A tyrosine on one of the target's helices sits at the center of this site, surrounded by residues from all three CDR loops of a nanobody. The target is a RelE/ParE family toxin from a type II toxin-antitoxin system. All structures and outcomes here are computed predictions, untested by experiment.

Target sequence: MAELNFHPSIYQEVQEAYSWYEQQAAGLGEVFIGELEAACESIRSLPETWPKFGKRTRRFLLTKFPYAVVYTPSTSTCHVVAVELNRFAVASKPGSFPRDQVD

Starting nanobody: EVQLVESGGGVVQPGRSLRLSCAASGFTFRGYIMHWVRQAPGKGLEWIGNILGSWIKDYNPSLKSLVTISRDDSTNTLYLQMNSLRAEDTAIYYCAREPLGTYTTDVDDFDSWGKGTLVTVSS

Predicted structure:
């Protein structure tokens, strides 16, 4: 069972995504945060199971949101290095319109 | 208006544990990064740690083994669990709110503070 550490940039990435989804619909940010927490628990439980993404990183794709958790696994600690928009998931949606122009 | 009210302080024997609470009101609590800070007598402010959501946490490396931060968004309450308390942990403990979009551990940048709760570790 691994411990999670978070790169400092994660705070801003998560807070910005939460705020954006809450602006779209009340409670949607809560659904996002809940799924993100579950993803982090899956990574902590099985750090070597999720798809490789880069040379030293792996990627967990969220189901309901076009976001991915990018992390570096270790035997005792996983380093979460990004929570970022998965451009491939977003590009597969109708209207490849940038998120900040949705309003 | 934003209000932060700490509680749970008091006199405690060395080696014991204590849990502090911070009741938050006047803002959307779950959307903010919250911090704990302490000030020992005659010393400056010492950042303890922060939390976003229920699981994204960071701690002052010198205190990491002694403290746990948690939050309950259903009651808008922030917690600080302290274990194996020592006389040097005697301090006023504050909760503080970080402005949106700033990510910082610089205590001068926090925009809202509680009045603090005194913890005295004494035999």
């Amino acid at each position: 069972m691994a411990e999670l550490n978070f790169h400092p940039s994660i705070y801003q990435e998560v807070q910005e995504a939460y705020s954006w989804y809450e602006q779209q619909a009340a409670g949607l940010g809560e659904v996002f945060i809940g799924e993100l927490e579950a993803a982090c628990e899956s990574i902590r439980s099985l750090p070597e199971t999720w798809p490789k993404f880069g040379k030293r990183t792996r990627r967990f794709l969220l189901t309901k949101f076009p976001y991915a958790v990018v992390y570096t696994p270790s035997t005792s600690t996983c380093h979460v290095v990004a929570v970022e928009l998965n451009r491939f998931a977003v590009a597969s949606k109708p209207g490849s319109f940038p998120r900040d122009q949705v309003d | 208006e934003v209000q932060l009210v700490e509680s749970g302080g008091g006199v405690v024997q060395p080696g014991r544990s204590l849990r502090l609470s911070c009741a938050a009101s006047g803002f959307t609590f779950r959307g903010y990064i919250m911090h704990w800070v302490r000030q020992a007598p005659g010393k400056g402010l010492e950042w303890i740690g922060n939390i976003l959501g229920s699981w994204i946490k960071d701690y002052n490396p010198s205190l990491k083994s002694l403290v746990t931060i948690s939050r309950d968004d259903s009651t808008n309450t922030l917690y600080l669990q302290m274990n194996s308390l020592r006389a040097e942990d005697t301090a006023i403990y504050y909760c503080a709110r970080e402005p949106l979009g700033t990510y910082t551990t610089d205590v001068d940048d926090f925009d809202s503070w509680g009045k603090g709760t005194l913890v005295t570790v004494s035999s």

Numbering runs sequentially along each chain, without an antibody scheme. The central tyrosine is target Y11, with V14 and Q15 about a helical turn away. The binder's CDR2 also reaches a second helical stretch, around target L36 and E37. Each trial alters the parent, meaning the best design so far, and is compared with it.

## Trial 1: G101Q

Binder G101, in CDR3, hydrogen bonds through its backbone to target Q15. If G101Q is introduced, binding is predicted to improve, and the variant becomes the parent. Glutamine keeps the same backbone bond, so the contacts do not explain the gain.

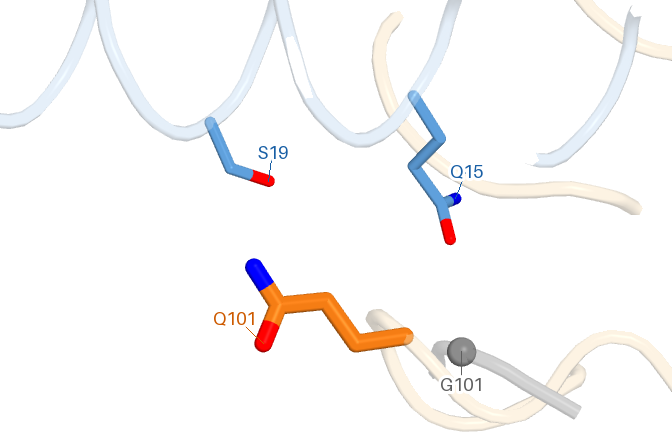
G101Q beside target Q15 and S19, with the old side chain in gray, the new one in orange and target residues in blue. Only one of the repeated predictions is pictured each time, with dashes for its possible hydrogen bonds; the text counts only contacts that most of the models share.

## Trial 2: G53F and L100F

Binder G53 in CDR2 has no lasting contact with the target, while L100 in CDR3 rests against target Q15. The predicted effect of G53F with L100F is favorable, and both are carried forward.

F53 lies against target V14, Y18 and I33, and F100 reaches Q15 and S19. The hydrogen bond to target E37 passes from binder S54 to W55, and framework K64 gains a salt bridge to target E3. Covering more hydrophobic surface probably helps, though this trial cannot divide the credit.

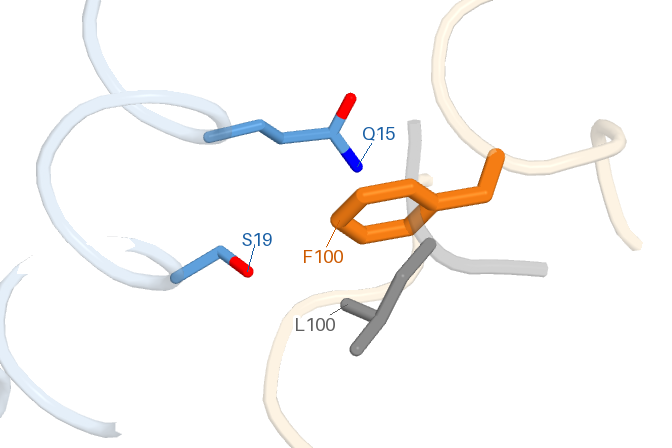
L100F with target Q15 and S19.

## Trial 3: I33Y

Binder I33, in CDR1, sits against target Y11 and Q15. I33Y is likely to be highly detrimental to binding, so the parent stays. The variant cannot be placed on the target with confidence, leaving no contacts to interpret. Tyrosine may simply be too large for the space.

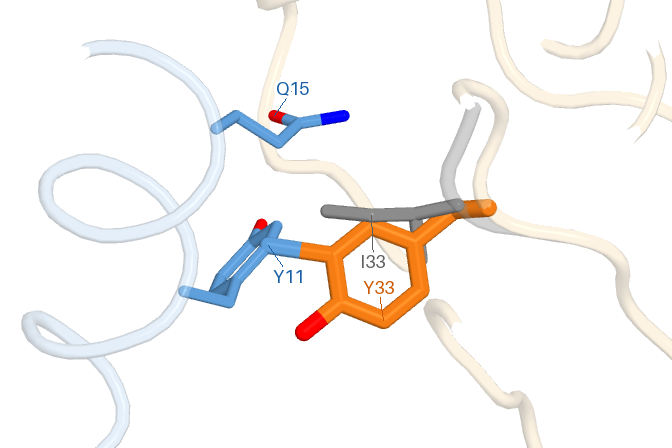
Binder I33Y with target Y11 and Q15.

## Trial 4: Y32T and L52I

Binder Y32 in CDR1 only grazes target Q15, whereas L52 in CDR2 nestles among Y11, V14 and Q15. Given Y32T and L52I, predicted binding drops, and neither is kept.

T32 remains peripheral, but I52 loses target V14. Binder Y103 also leaves target Y11 and hydrogen bonds to E16. Isoleucine branches nearer the backbone than leucine and may fit less well, although Y32T could contribute.

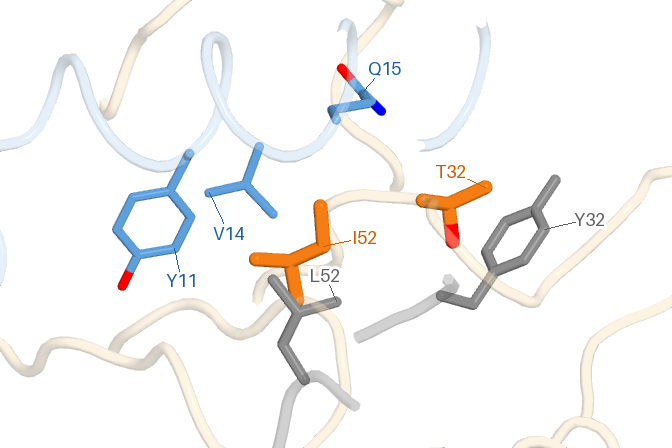
L52I and Y32T with target Y11, V14 and Q15.

## Trial 5: F100L

Binder F100 contacts target Q15 and S19. Should the binder carry F100L, its affinity is expected to hold steady, and the parent retains F100. Leucine only brushes Q15, and binder I33 and L52 lose their contact with that residue. Since undoing this half of trial 2 costs so little, F53 probably supplies most of that gain.

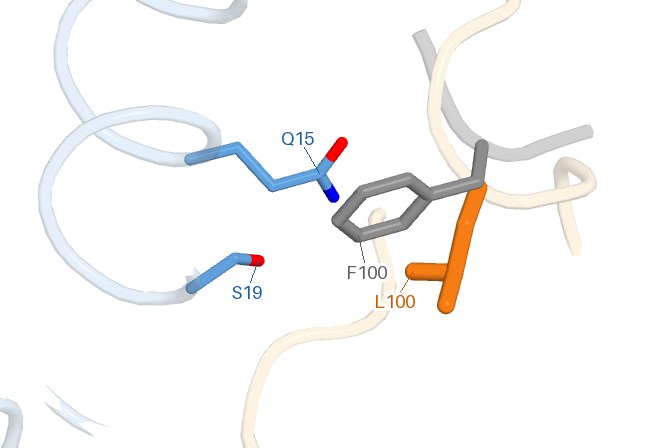
F100L with target Q15 and S19.

## Trial 6: I56Y

Binder I56, in CDR2, fits against target F6, Y11 and V14. If I56Y is introduced, modelled binding weakens sharply, and the parent stands.

Tyrosine keeps those neighbors, reaches target I10 and adds a backbone hydrogen bond to Y11. Elsewhere, binder L52 loses target Q15, W55 its hydrogen bond to E37, and K64 its salt bridge. The larger ring may gain local contacts by displacing the surrounding interface.

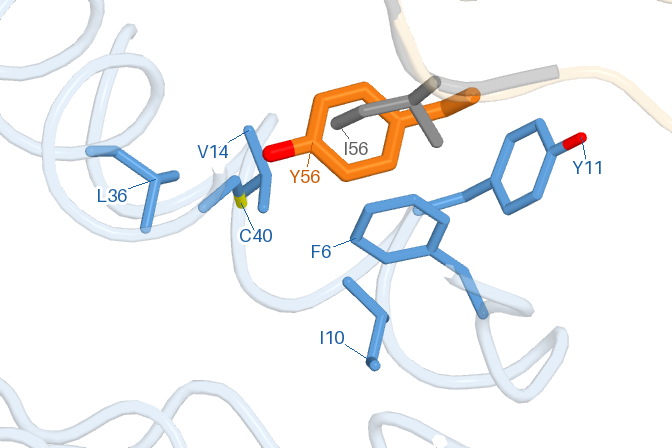
I56Y among target F6, I10, Y11, V14, L36 and C40.

## Trial 7: R30E

Binder R30, in CDR1, forms a salt bridge with target E30. For the charge reversal R30E, the computed call is neutral, and arginine stays. The new glutamate touches target E30 despite their like charges, while binder I33 and L52 lose contact with target Q15. Water may screen this pair enough that neither attraction nor repulsion matters much.

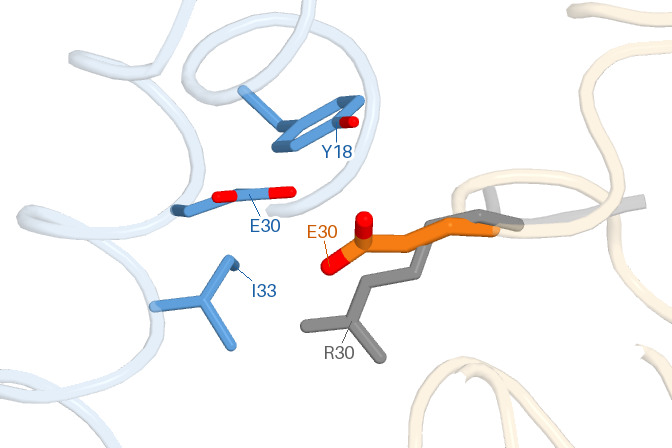
Binder R30E with target Y18, E30 and I33.

## Trial 8: R30H and F100R

In the parent, R30 pairs with target E30, and F100 lies over target Q15 and S19. R30H with F100R is likely neutral for binding, and the pair is not adopted.

H30 touches and hydrogen bonds to target Y18 and E30. R100 keeps target Q15 and hydrogen bonds to S19, while binder I33 and L52 again lose Q15. The new bonds may do little more than replace bonds to water.

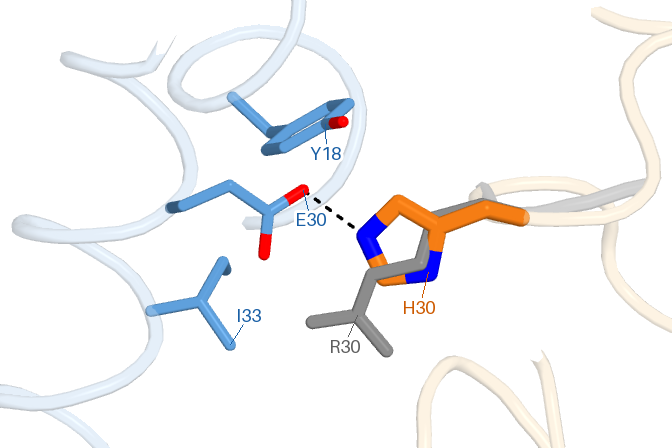
R30H with target Y18, E30 and I33.

## Trial 9: Q101G and T104S

In the current parent's CDR3, Q101 only skims target Q15 and E16, and T104 makes no consistent contact. Given Q101G and T104S, predicted binding rises, and this variant becomes the parent.

G101 makes backbone hydrogen bonds to target Q12 and Q15, while S104 still lacks a steady partner. Glycine may help the loop settle now that its surroundings differ from trial 1, or serine may act indirectly. The two effects cannot be separated here.

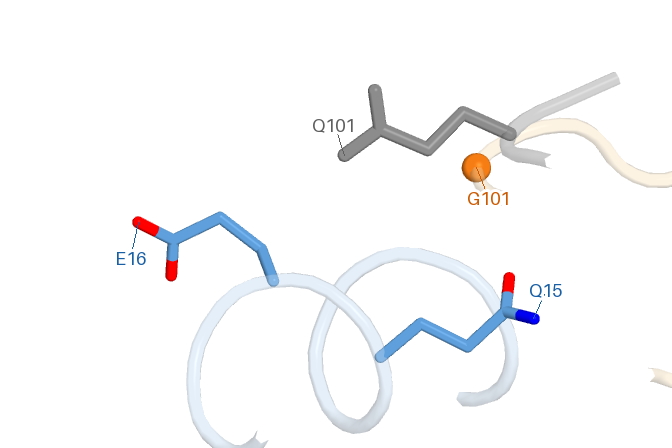
Q101G with target Q15 and E16.

## Trial 10: N50T and G101R

Binder N50, in CDR2, touches and hydrogen bonds to target Y11, while the G101 backbone bonds to target Q12 and Q15. Should the binder carry N50T and G101R, its affinity is expected to fall, so both are left behind.

R101 preserves the backbone bonds. T50 still touches Y11 but loses the hydrogen bond, although binder D58 gains one to that tyrosine. Threonine may be too short to stand in for asparagine, but arginine could also carry a cost.

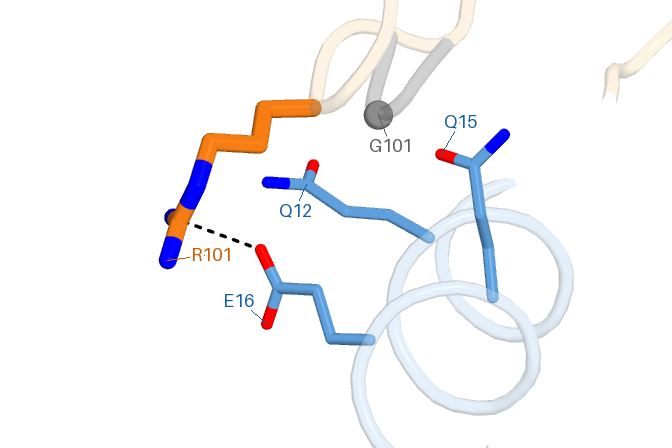
G101R with target Q12, Q15 and E16.

## Trial 11: L52H and F53D

Binder L52 contacts target Y11, V14 and Q15, and its neighbor F53 covers target V14, Y18 and I33. Together, L52H and F53D are likely to damage binding severely, and the parent is retained. No reliable bound arrangement emerges. A polar ring and a negative charge are plausibly poor partners for the hydrophobic surface around V14, since both resist shedding water.

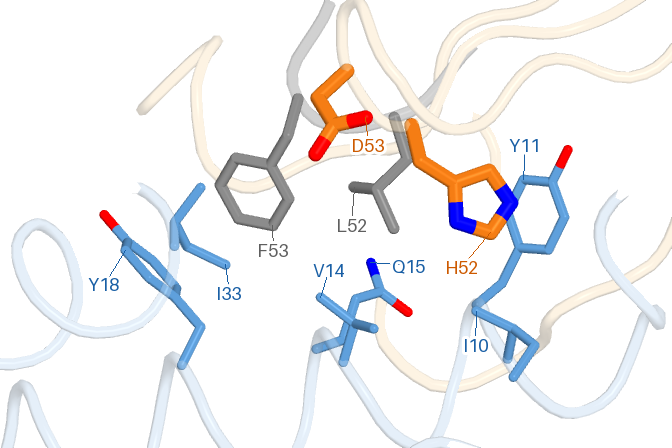
L52H and F53D laid onto the parent's pose, with target I10, Y11, V14, Q15, Y18 and I33.

## Trial 12: F53G and T102G

Binder F53 spans target V14, Y18 and I33, while T102 in CDR3 lightly touches target Q12 and Q15. The prediction for F53G with T102G is unfavorable, and neither goes forward.

G53 loses hold of the target, G102 stays marginal, and G101 loses its bond to target Q12. Binder R30 and W55 now touch target I33, and S54 bonds to E37, apparently without making up the difference. The missing ring is a plausible cause, though it is not isolated here.

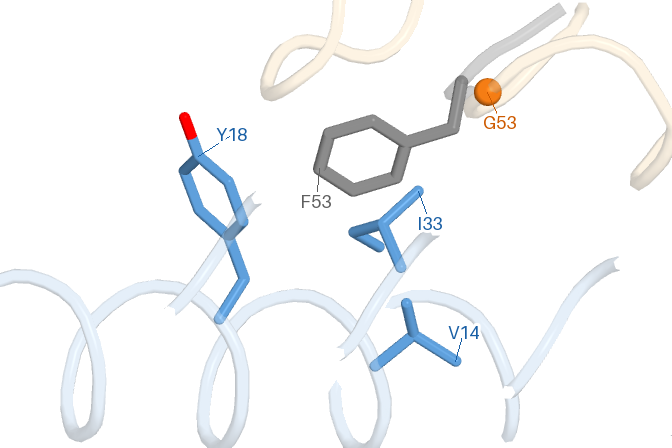
F53G with target V14, Y18 and I33.

## Trial 13: Y32I and G101Q

Binder Y32 lies at the fringe of target Q15, and the G101 backbone bonds to target Q12 and Q15. Given Y32I and G101Q, modelled binding stays level, and the parent is unchanged.

I32 remains at the fringe. Q101 touches and hydrogen bonds to Q15, binder K57 gains a backbone bond to target Y11, and F100 loses Q15 and S19. These shifts may cancel. Alongside trials 1 and 9, this suggests no fixed preference between glycine and glutamine at 101.

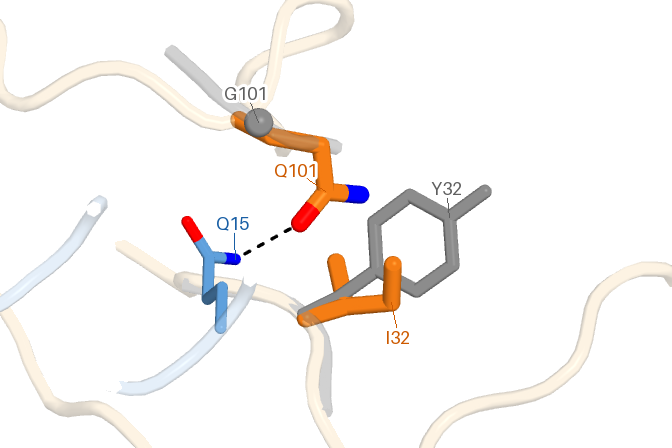
G101Q and Y32I with target Q15.

## Trial 14: G31R and D58E

Binder G31 in CDR1 and D58 in CDR2 make backbone hydrogen bonds to target Q15 and Y11, respectively. Should the binder carry G31R and D58E, its predicted affinity holds steady, and neither is adopted.

R31 keeps its backbone bond and reaches target Y18, and binder W55 picks up target I33, but E58 scarcely meets Y11. Either both changes are tolerated or a gain offsets a loss.

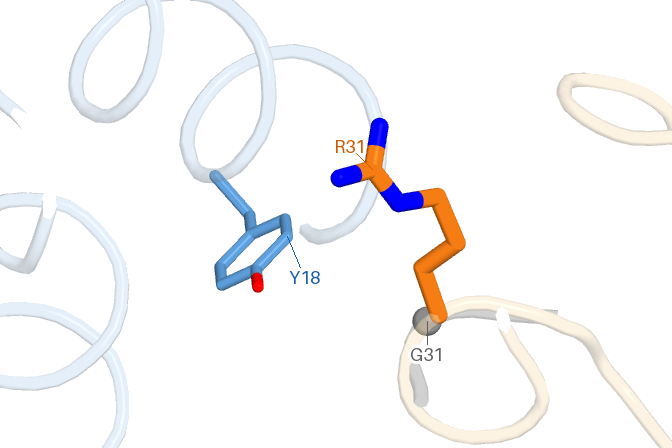
G31R with target Y18.

## Trial 15: F53G

This time F53G comes alone, removing the binder's ring from target V14, Y18 and I33. If it is introduced, binding is predicted to weaken greatly, so F53 stays.

Glycine finds no stable contact, and binder R30, S54 and W55 adjust as in trial 12. The loss now traces to position 53, probably because the hydrophobic patch is less well covered. The contacts do not explain why the drop is milder with T102G present.

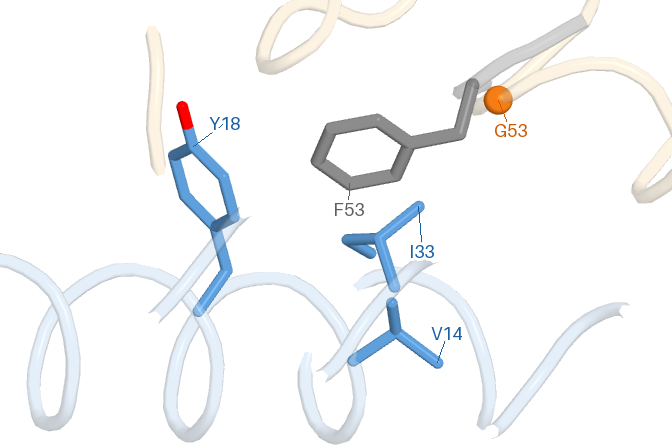
F53G with target V14, Y18 and I33.

## Trial 16: W55V and T102G

Binder W55, in CDR2, stretches across target F6, L36, E37 and C40, while T102 only brushes target Q12 and Q15. For W55V with T102G, the computed call is unfavorable, and the parent remains.

Valine keeps E37 and C40 but loses F6 and L36. Binder G102 and K57 gain backbone bonds to target Q15 and Y11, respectively, while G101 loses its bond to Q12. Valine seems too small to bridge the strand and helix as tryptophan does, though T102G may share responsibility.

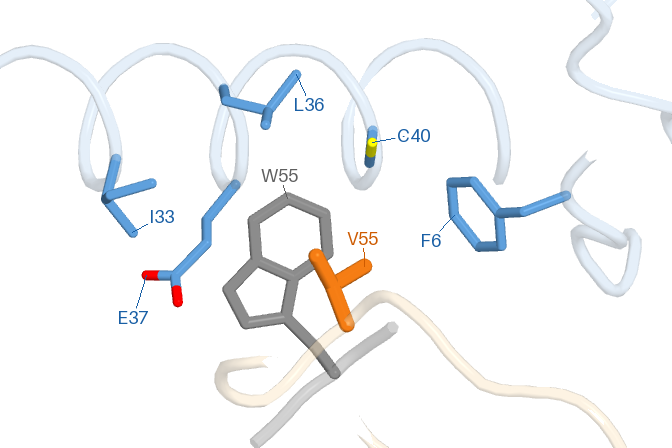
W55V with target F6, I33, L36, E37 and C40.

## The resulting design

The best design overall is the variant from trial 9. It differs from the start by G53F, L100F and T104S, with position 101 back at glycine. Its predicted binding is far better than that of the start, and its interface is modelled with confidence.

Final sequence: EVQLVESGGGVVQPGRSLRLSCAASGFTFRGYIMHWVRQAPGKGLEWIGNILFSWIKDYNPSLKSLVTISRDDSTNTLYLQMNSLRAEDTAIYYCAREPFGTYSTDVDDFDSWGKGTLVTVSS

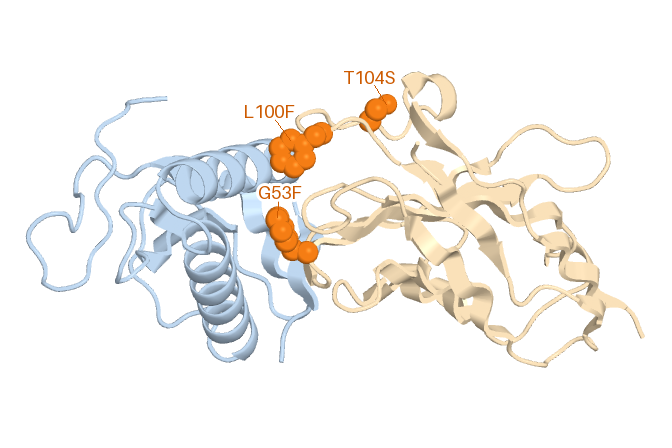
The whole final complex, with the target in pale blue, the binder in pale orange and side chains that differ from the start as orange spheres.

## What this target wants

The predictions favor a closely fitted, hydrophobic CDR2. The clearest case is phenylalanine at binder position 53, over target V14, Y18 and I33. Around target Y11, they favor medium aliphatic side chains, with isoleucine at binder positions 33 and 56. Binder L52 against V14, the broad W55 ring against F6 and L36, and the N50 hydrogen bond to Y11 also look worth keeping, although that evidence comes from paired changes.

The edges appear more forgiving. Binder positions 30 and 100 accept quite different side chains with little predicted effect, and extra polar contacts there bring no clear reward. Position 101 can engage target Q15 through its backbone, and its preferred side chain seems to depend on context.

The predictions argue against crowding binder positions 33 and 56 with tyrosine, removing the ring at 53 or probably at 55, and making 52 and 53 polar together. Longer contact lists alone are a poor guide here: the favored side chains cover the target's hydrophobic surface while leaving their neighbors room to fit.